# Editing a minibinder against a DUF3828 protein

The binder covers a surface made of a loop, the helix that follows it and a neighbouring strand, on a DUF3828 domain-containing protein from Gammaproteobacteria. It is a helical minibinder of 87 residues. All structures and outcomes here are computed predictions, assessed at the interface rather than measured.

Target sequence: MKKILILLFSLLLVACSEEAPKVNANLGSPEFAAGEFFHALYITKDLTKAKALSTPSYARILDAYGNTRGIVRTLYNMSFDEVTISIDRTGKNLREQYGNTAEITMLLEGKSNGDKKIELRVVKLVKEEGKWLVEGVKPNPYSRTEV

Starting binder: SSLSEAEREEARNFVRQLLERLEETDSPDTRKFIINMAANIAVEYDVREQIIEALEDFKSAEPEDREEAYRALVRFLRRKLEELEAQ

The predicted pose of the binder on its target:
Amino acid sequence: MKKILILLFSLLLVACSEEAPKVNANLGSPEFAAGEFFHALYITKDLTKAKALSTPSYARILDAYGNTRGIVRTLYNMSFDEVTISIDRTGKNLREQYGNTAEITMLLEGKSNGDKKIELRVVKLVKEEGKWLVEGVKPNPYSRTEV
Amino acid sequence: SSLSEAEREEARNFVRQLLERLEETDSPDTRKFIINMAANIAVEYDVREQIIEALEDFKSAEPEDREEAYRALVRFLRRKLEELEAQ
Repeated sequence: MKKILILLFSLLLVACSEEAPKVNANLGSPEFAAGEFFHALYITKDLTKAKALSTPSYARILDAYGNTRGIVRTLYNMSFDEVTISIDRTGKNLREQYGNTAEITMLLEGKSNGDKKIELRVVKLVKEEGKWLVEGVKPNPYSRTEV
Repeated sequence: SSLSEAEREEARNFVRQLLERLEETDSPDTRKFIINMAANIAVEYDVREQIIEALEDFKSAEPEDREEAYRALVRFLRRKLEELEAQ
């Protein structure tokens, strides 16, 4: 049985929202964009795709590292031999209700040099022209710095 | 059955977008990624339970059954999209 709290939460959002109900439970979401960004960097190793998923200014930063290996090793200091990318459901994924910004906590789990490795990173996104674009990555949910 | 108009539109758009993303790739690893992310999003936004269950069924498949599980998922999603569009 679905919880009454879930129903009340949905009604509360509609009642208190800026006339923007949860019609964005879709793959054009900031959560999916954050996942695609890391998938491009870690799985497909496609710098062009990672740049296309980023703001123009952030894409220039990524491009300065030359390739995805440089980005993961140097910019993020977060390398994997194999990795699974998911949303960290233990923390709140912030979805900007009144605007064009979002912060999504991503969970990366896998192996590095044969050892199990688990990392959290917060992807910062901005919505531009209807698309969620990566503008930075924080090393953890509580950091006030980003790269 | 008796979804609100907004809930029906949300489910329809979710399924349509998911099928589009899956059809853009032949990579099993990329399909797994898309399905895993879609399941995370569907749970977070409380998208129709039948859709969540289908995504989780794929995720639970053994490696040797994964191709069959994928075909079953796509068949389910296409049927569900037809149902949602007929309303």

Each round edits the parent sequence, meaning the best binder so far.

## Round 1

Q: What does Tyr45Leu, in helix 2, do?

A: It is predicted to impair binding. Tyrosine rests against target Ala25 and hydrogen-bonds to Glu31 and Arg95. Leucine cannot make those bonds, which may be why the variant docks unreliably.

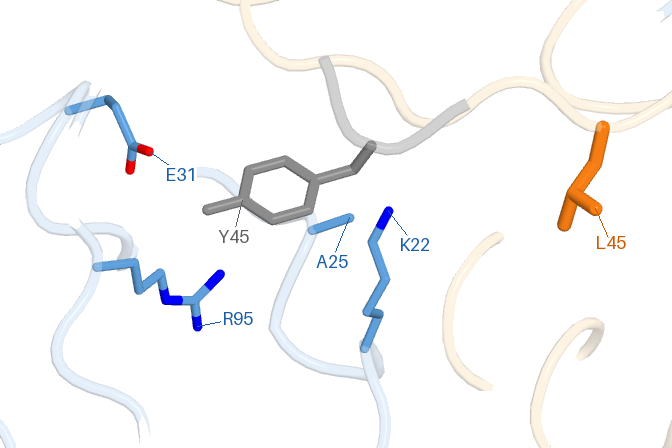
Tyr45Leu overlaid on the parent's pose, with the old side chain gray, the new one orange and target residues, including Ala25, Glu31 and Arg95, blue. These views use one predicted model apiece and draw its polar contacts as dashes; the text follows the consensus of the predictions, so the two can differ.

## Round 2

Q: How do Val43Glu and Glu44Met, both in helix 2, fare?

A: They are predicted to boost binding greatly and enter the parent sequence. Glu43 turns simple packing against target Arg89 into a salt bridge. Where Glu44 only grazed target Asn93, Met44 lies against Ile87 and Arg89. Charge pairing and nonpolar packing may both help, but their contributions cannot be separated.

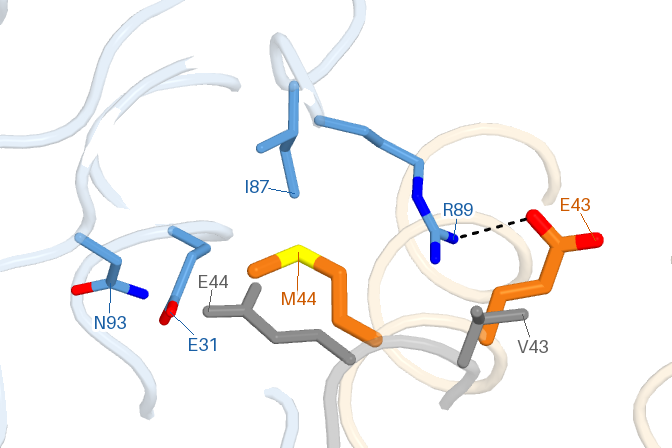
Val43Glu and Glu44Met with target Glu31, Ile87, Arg89 and Asn93.

## Round 3

Q: What follows from Thr30Gln and Met37Phe in helix 2?

A: The variant is a far poorer predicted binder, with no dependable pose. Thr30 normally hydrogen-bonds to target His39, while Met37 nestles among target Phe32, Gly35, Ile87 and Met106. A rigid ring may fit worse than flexible methionine, though either edit could be responsible.

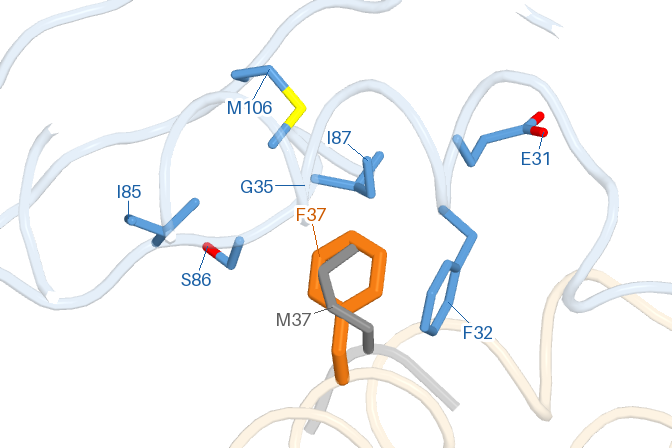
Met37Phe with target Phe32, Gly35, Ile87 and Met106.

## Round 4

Q: How does Ile41Arg, in helix 2, compare?

A: It is expected to reduce affinity sharply. Isoleucine sits against target Ala25, Glu31, Phe32 and Ile87, whereas the variant's placement is uncertain. This largely nonpolar patch probably accommodates a long, charged side chain badly, despite Glu31.

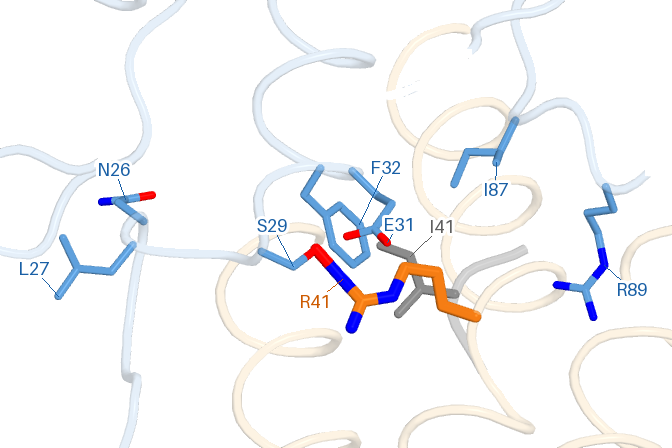
Ile41Arg with target Glu31, Phe32 and Ile87.

## Round 5

Q: What happens with Gln17Arg in helix 1?

A: Binding is predicted to diminish greatly. Glutamine touches target Asn26 and Leu27 and hydrogen-bonds to the Leu27 backbone; arginine keeps only the Leu27 packing. Helix 2 also loses contacts with target Ile85, Ser86 and Met106, suggesting a wider disturbance.

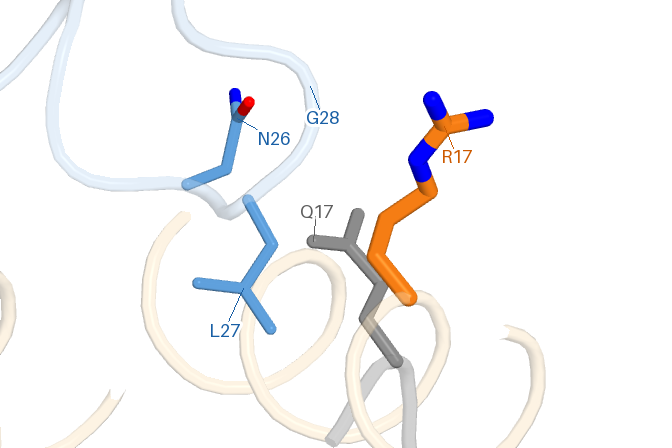
Gln17Arg with target Asn26, Leu27 and Gly28.

## Round 6

Q: What about Gln17Leu at the same position?

A: This is predicted to impair binding severely, and no reliable pose emerges. Leucine is nearer glutamine's size but lacks its amide, so both replacements point to the backbone hydrogen bond as important.

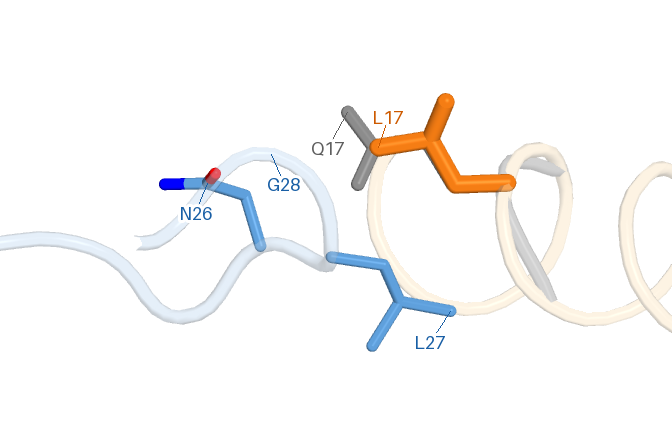
Gln17Leu overlaid on the parent's pose, with target Asn26, Leu27 and Gly28.

## Round 7

Q: What do Met37Ser and Glu43Ser do in helix 2?

A: Together they are expected to reduce affinity greatly, leaving the pose uncertain. Small, neutral serine probably replaces neither methionine's packing nor the salt bridge to target Arg89. Each edit's share is unknown.

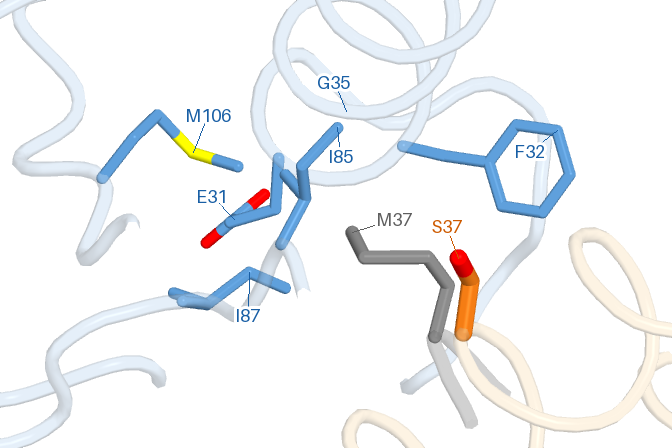
Met37Ser with target Phe32, Gly35, Ile87 and Met106.

## Round 8

Q: How do Glu10Leu in helix 1 and Phe33Lys in helix 2 fare?

A: They give a much poorer predicted binder that cannot be placed reliably. In the parent sequence, Glu10 touches target Asn24 and hydrogen-bonds to the Ala25 backbone, while Phe33 covers target Gly35, Glu36, His39 and Ile85. Losing either the bond or the broad aromatic face could explain this.

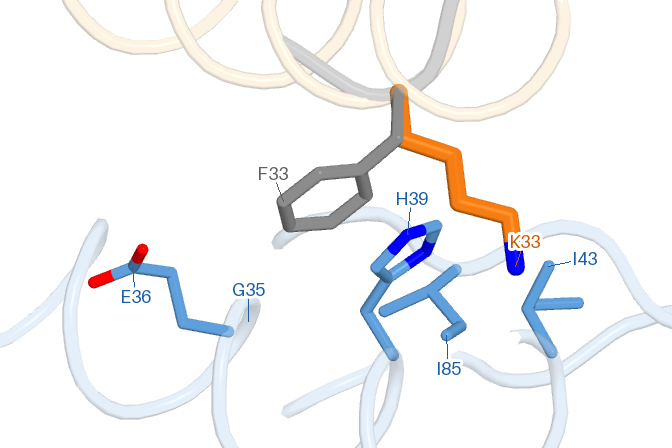
Phe33Lys overlaid on the parent's pose, with target Gly35, Glu36, His39 and Ile85.

## Round 9

Q: What is the effect of Thr30His in helix 2?

A: It is predicted to diminish binding sharply. Histidine trades threonine's hydrogen bond to target His39 for packing there and a bond to Glu36. Binder Arg21 gains contact with target Leu27, but binder Asn36 loses its bonds to the target strand, and binder Met37 leaves target Met106. The larger ring may displace helix 2.

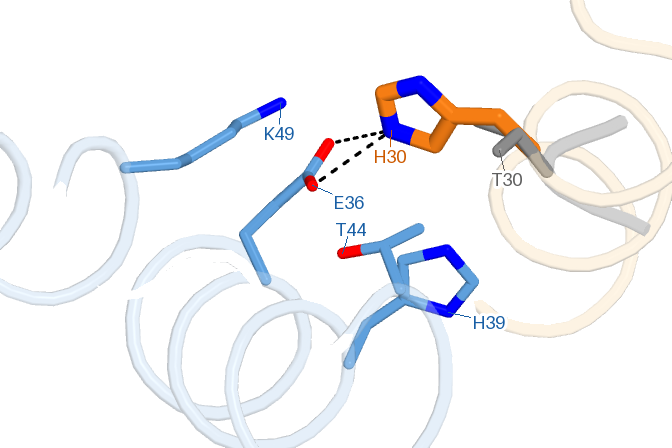
Thr30His with target Glu36 and His39.

## Round 10

Q: What comes of Gln17Lys in helix 1 with Asn36Tyr in helix 2?

A: The pair is predicted to impair binding greatly. Lys17 touches target Leu27 without bonding to its backbone. Tyr36 makes no lasting contact, giving up asparagine's hydrogen bonds to target Ile85 and Ser86, and binder Met37 loses some packing. Either edit could account for the decline.

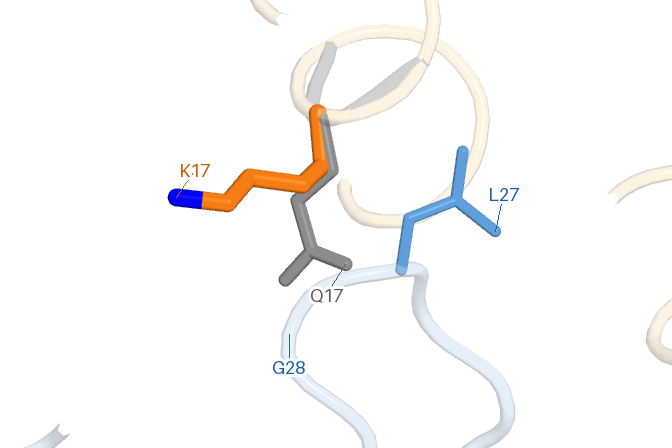
Gln17Lys with target Leu27 and Gly28, the old binder overlaid on the new pose.

## Round 11

Q: How does Leu18Ile, in helix 1, compare?

A: It is expected to enhance affinity and joins the parent sequence. Isoleucine only brushes target Leu27, which leucine packed against, so the local contact does not explain the gain. Binder Phe14, Arg21 and Asn40 gain packing with target Asn26, Leu27 and Arg89 respectively, while binder Ile34 and Tyr45 lose some. The helices may settle differently.

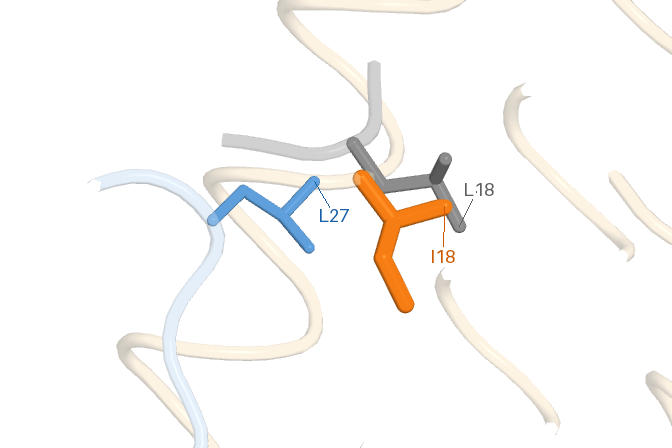
Leu18Ile with target Leu27.

## Round 12

Q: What does Arg21Tyr do in helix 1?

A: Predicted binding is essentially unchanged, and the parent sequence stays. Tyrosine still lies against target Leu27 and Phe32 but lacks the salt bridge to Glu36. That bridge may be dispensable, or offset by binder Phe33 newly reaching target Phe32.

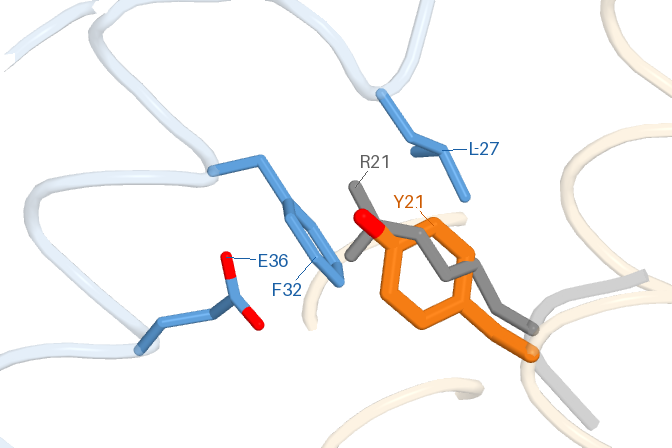
Arg21Tyr with target Leu27, Phe32 and Glu36.

## Round 13

Q: What follows from Glu43Gln in helix 2 and Val47Ile in the following loop?

A: Expected affinity holds about level, and neither edit is kept. A hydrogen bond replaces the salt bridge to target Arg89, and Ile47 meets target Ala25 more fully. The edits may each be neutral or may cancel.

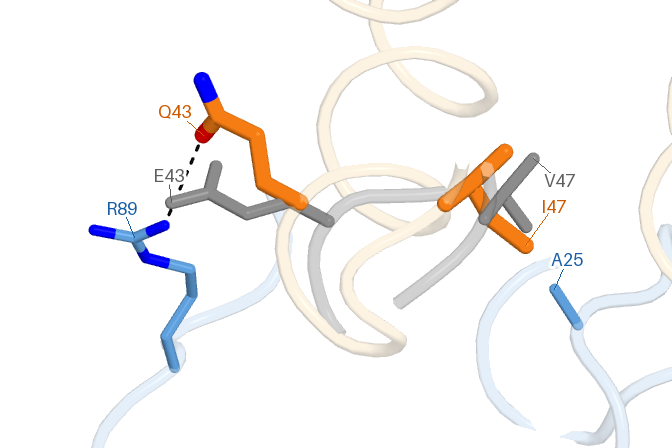
Glu43Gln and Val47Ile with target Ala25 and Arg89.

## Round 14

Q: What happens with Asn36Ala in helix 2?

A: The result is a poorer predicted binder. Alanine cannot hydrogen-bond to target Ser86 or the Ile85 backbone. Binder Thr30 and Met37 lose contacts too, suggesting that asparagine helps position the helix.

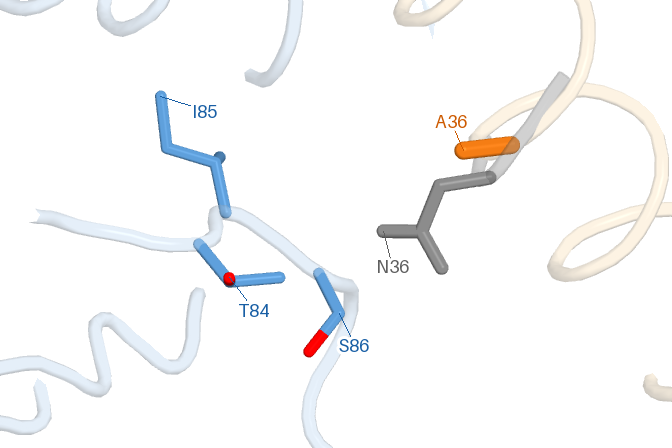
Asn36Ala with target Thr84, Ile85 and Ser86.

## Round 15

Q: How does the loop edit Val47Leu fare?

A: It is predicted to diminish binding. Both side chains merely skim target Ala25. Binder Asn40 loses target Arg89 while binder Phe33 gains target Phe32, leaving no clear explanation.

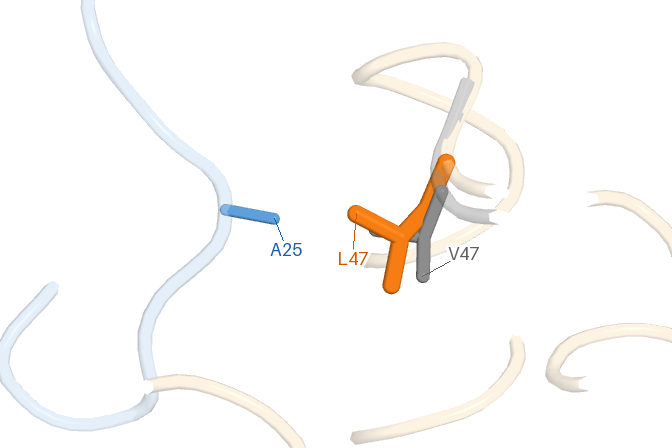
Val47Leu with target Ala25.

## Round 16

Q: What do Glu20Gly and Arg21Tyr do together in helix 1?

A: Predicted binding stays about the same, so neither is adopted. Tyr21 again keeps the packing without the salt bridge. Position 20 makes no persistent target contact either way, and comparison with round 12 suggests glycine changes little.

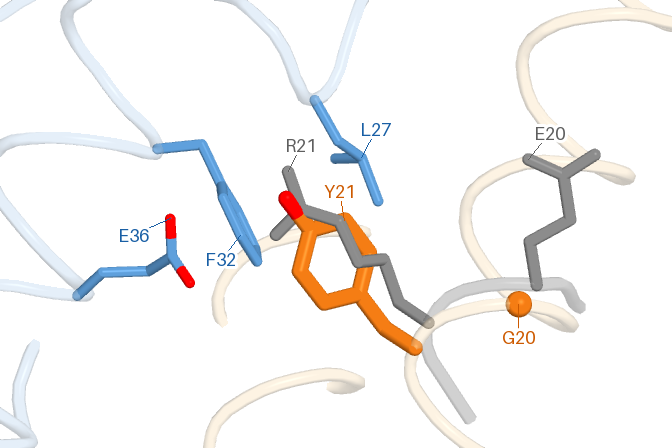
Glu20Gly and Arg21Tyr with target Leu27, Phe32 and Glu36.

## Round 17

Q: What is the effect of Ile18Leu and Glu24Ala in helix 1?

A: They are expected to reduce affinity. Leucine regains its packing against target Leu27, but the contacts that binder Phe14 and Asn40 gained in round 11 disappear. This fits a preference for isoleucine, although position 24 could matter despite making no stable target contact.

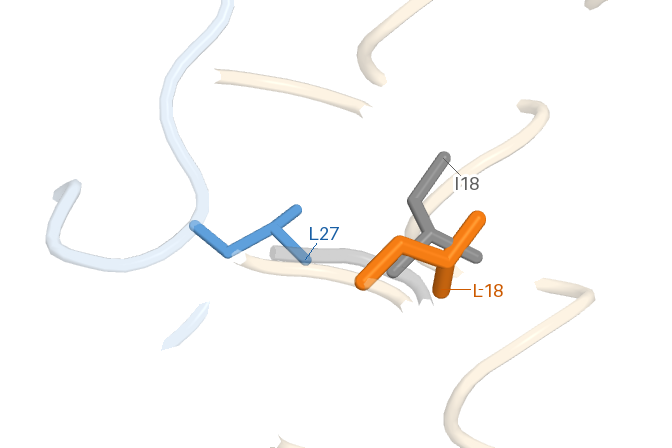
Ile18Leu with target Leu27.

## The resulting design

The best design comes from round 11 and carries Leu18Ile, Val43Glu and Glu44Met. It is a far better predicted binder than the start, with a confidently modelled interface.

Final binder: SSLSEAEREEARNFVRQILERLEETDSPDTRKFIINMAANIAEMYDVREQIIEALEDFKSAEPEDREEAYRALVRFLRRKLEELEAQ

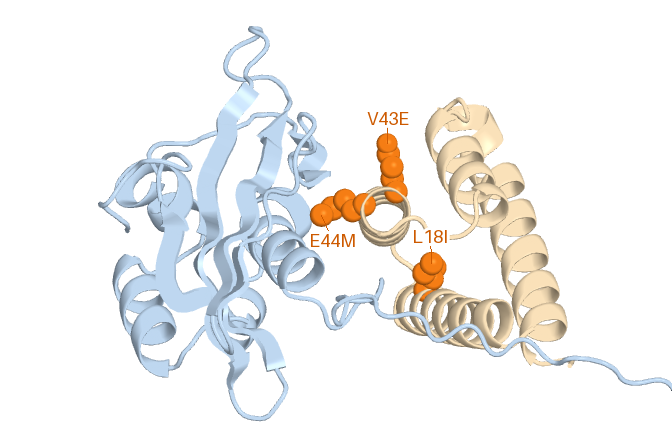
The final complex, with the target pale blue, the binder pale orange and side chains that differ from the start as orange spheres.

## What this target wants

The predictions favor a nonpolar centre bordered by well-placed hydrogen bonds. Binder Phe33, Met37, Ile41 and Met44 cover the target's helix and strand, around Phe32 and Ile87. Binder Gln17 and Asn36 supply amides that bond to the target backbone, small Thr30 suits target His39, and binder Tyr45 reaches target Glu31 and Arg95.

Glutamate at binder position 43, or possibly glutamine, complements target Arg89. Isoleucine is favored over leucine at 18, while 21 accepts arginine or tyrosine.

The predictions argue against replacing the amides at binder positions 17 and 36, and against histidine at 30, arginine at 41 and leucine at 45 or 47. Replacing Phe33 or Met37 also looks risky, though that evidence comes only from paired edits.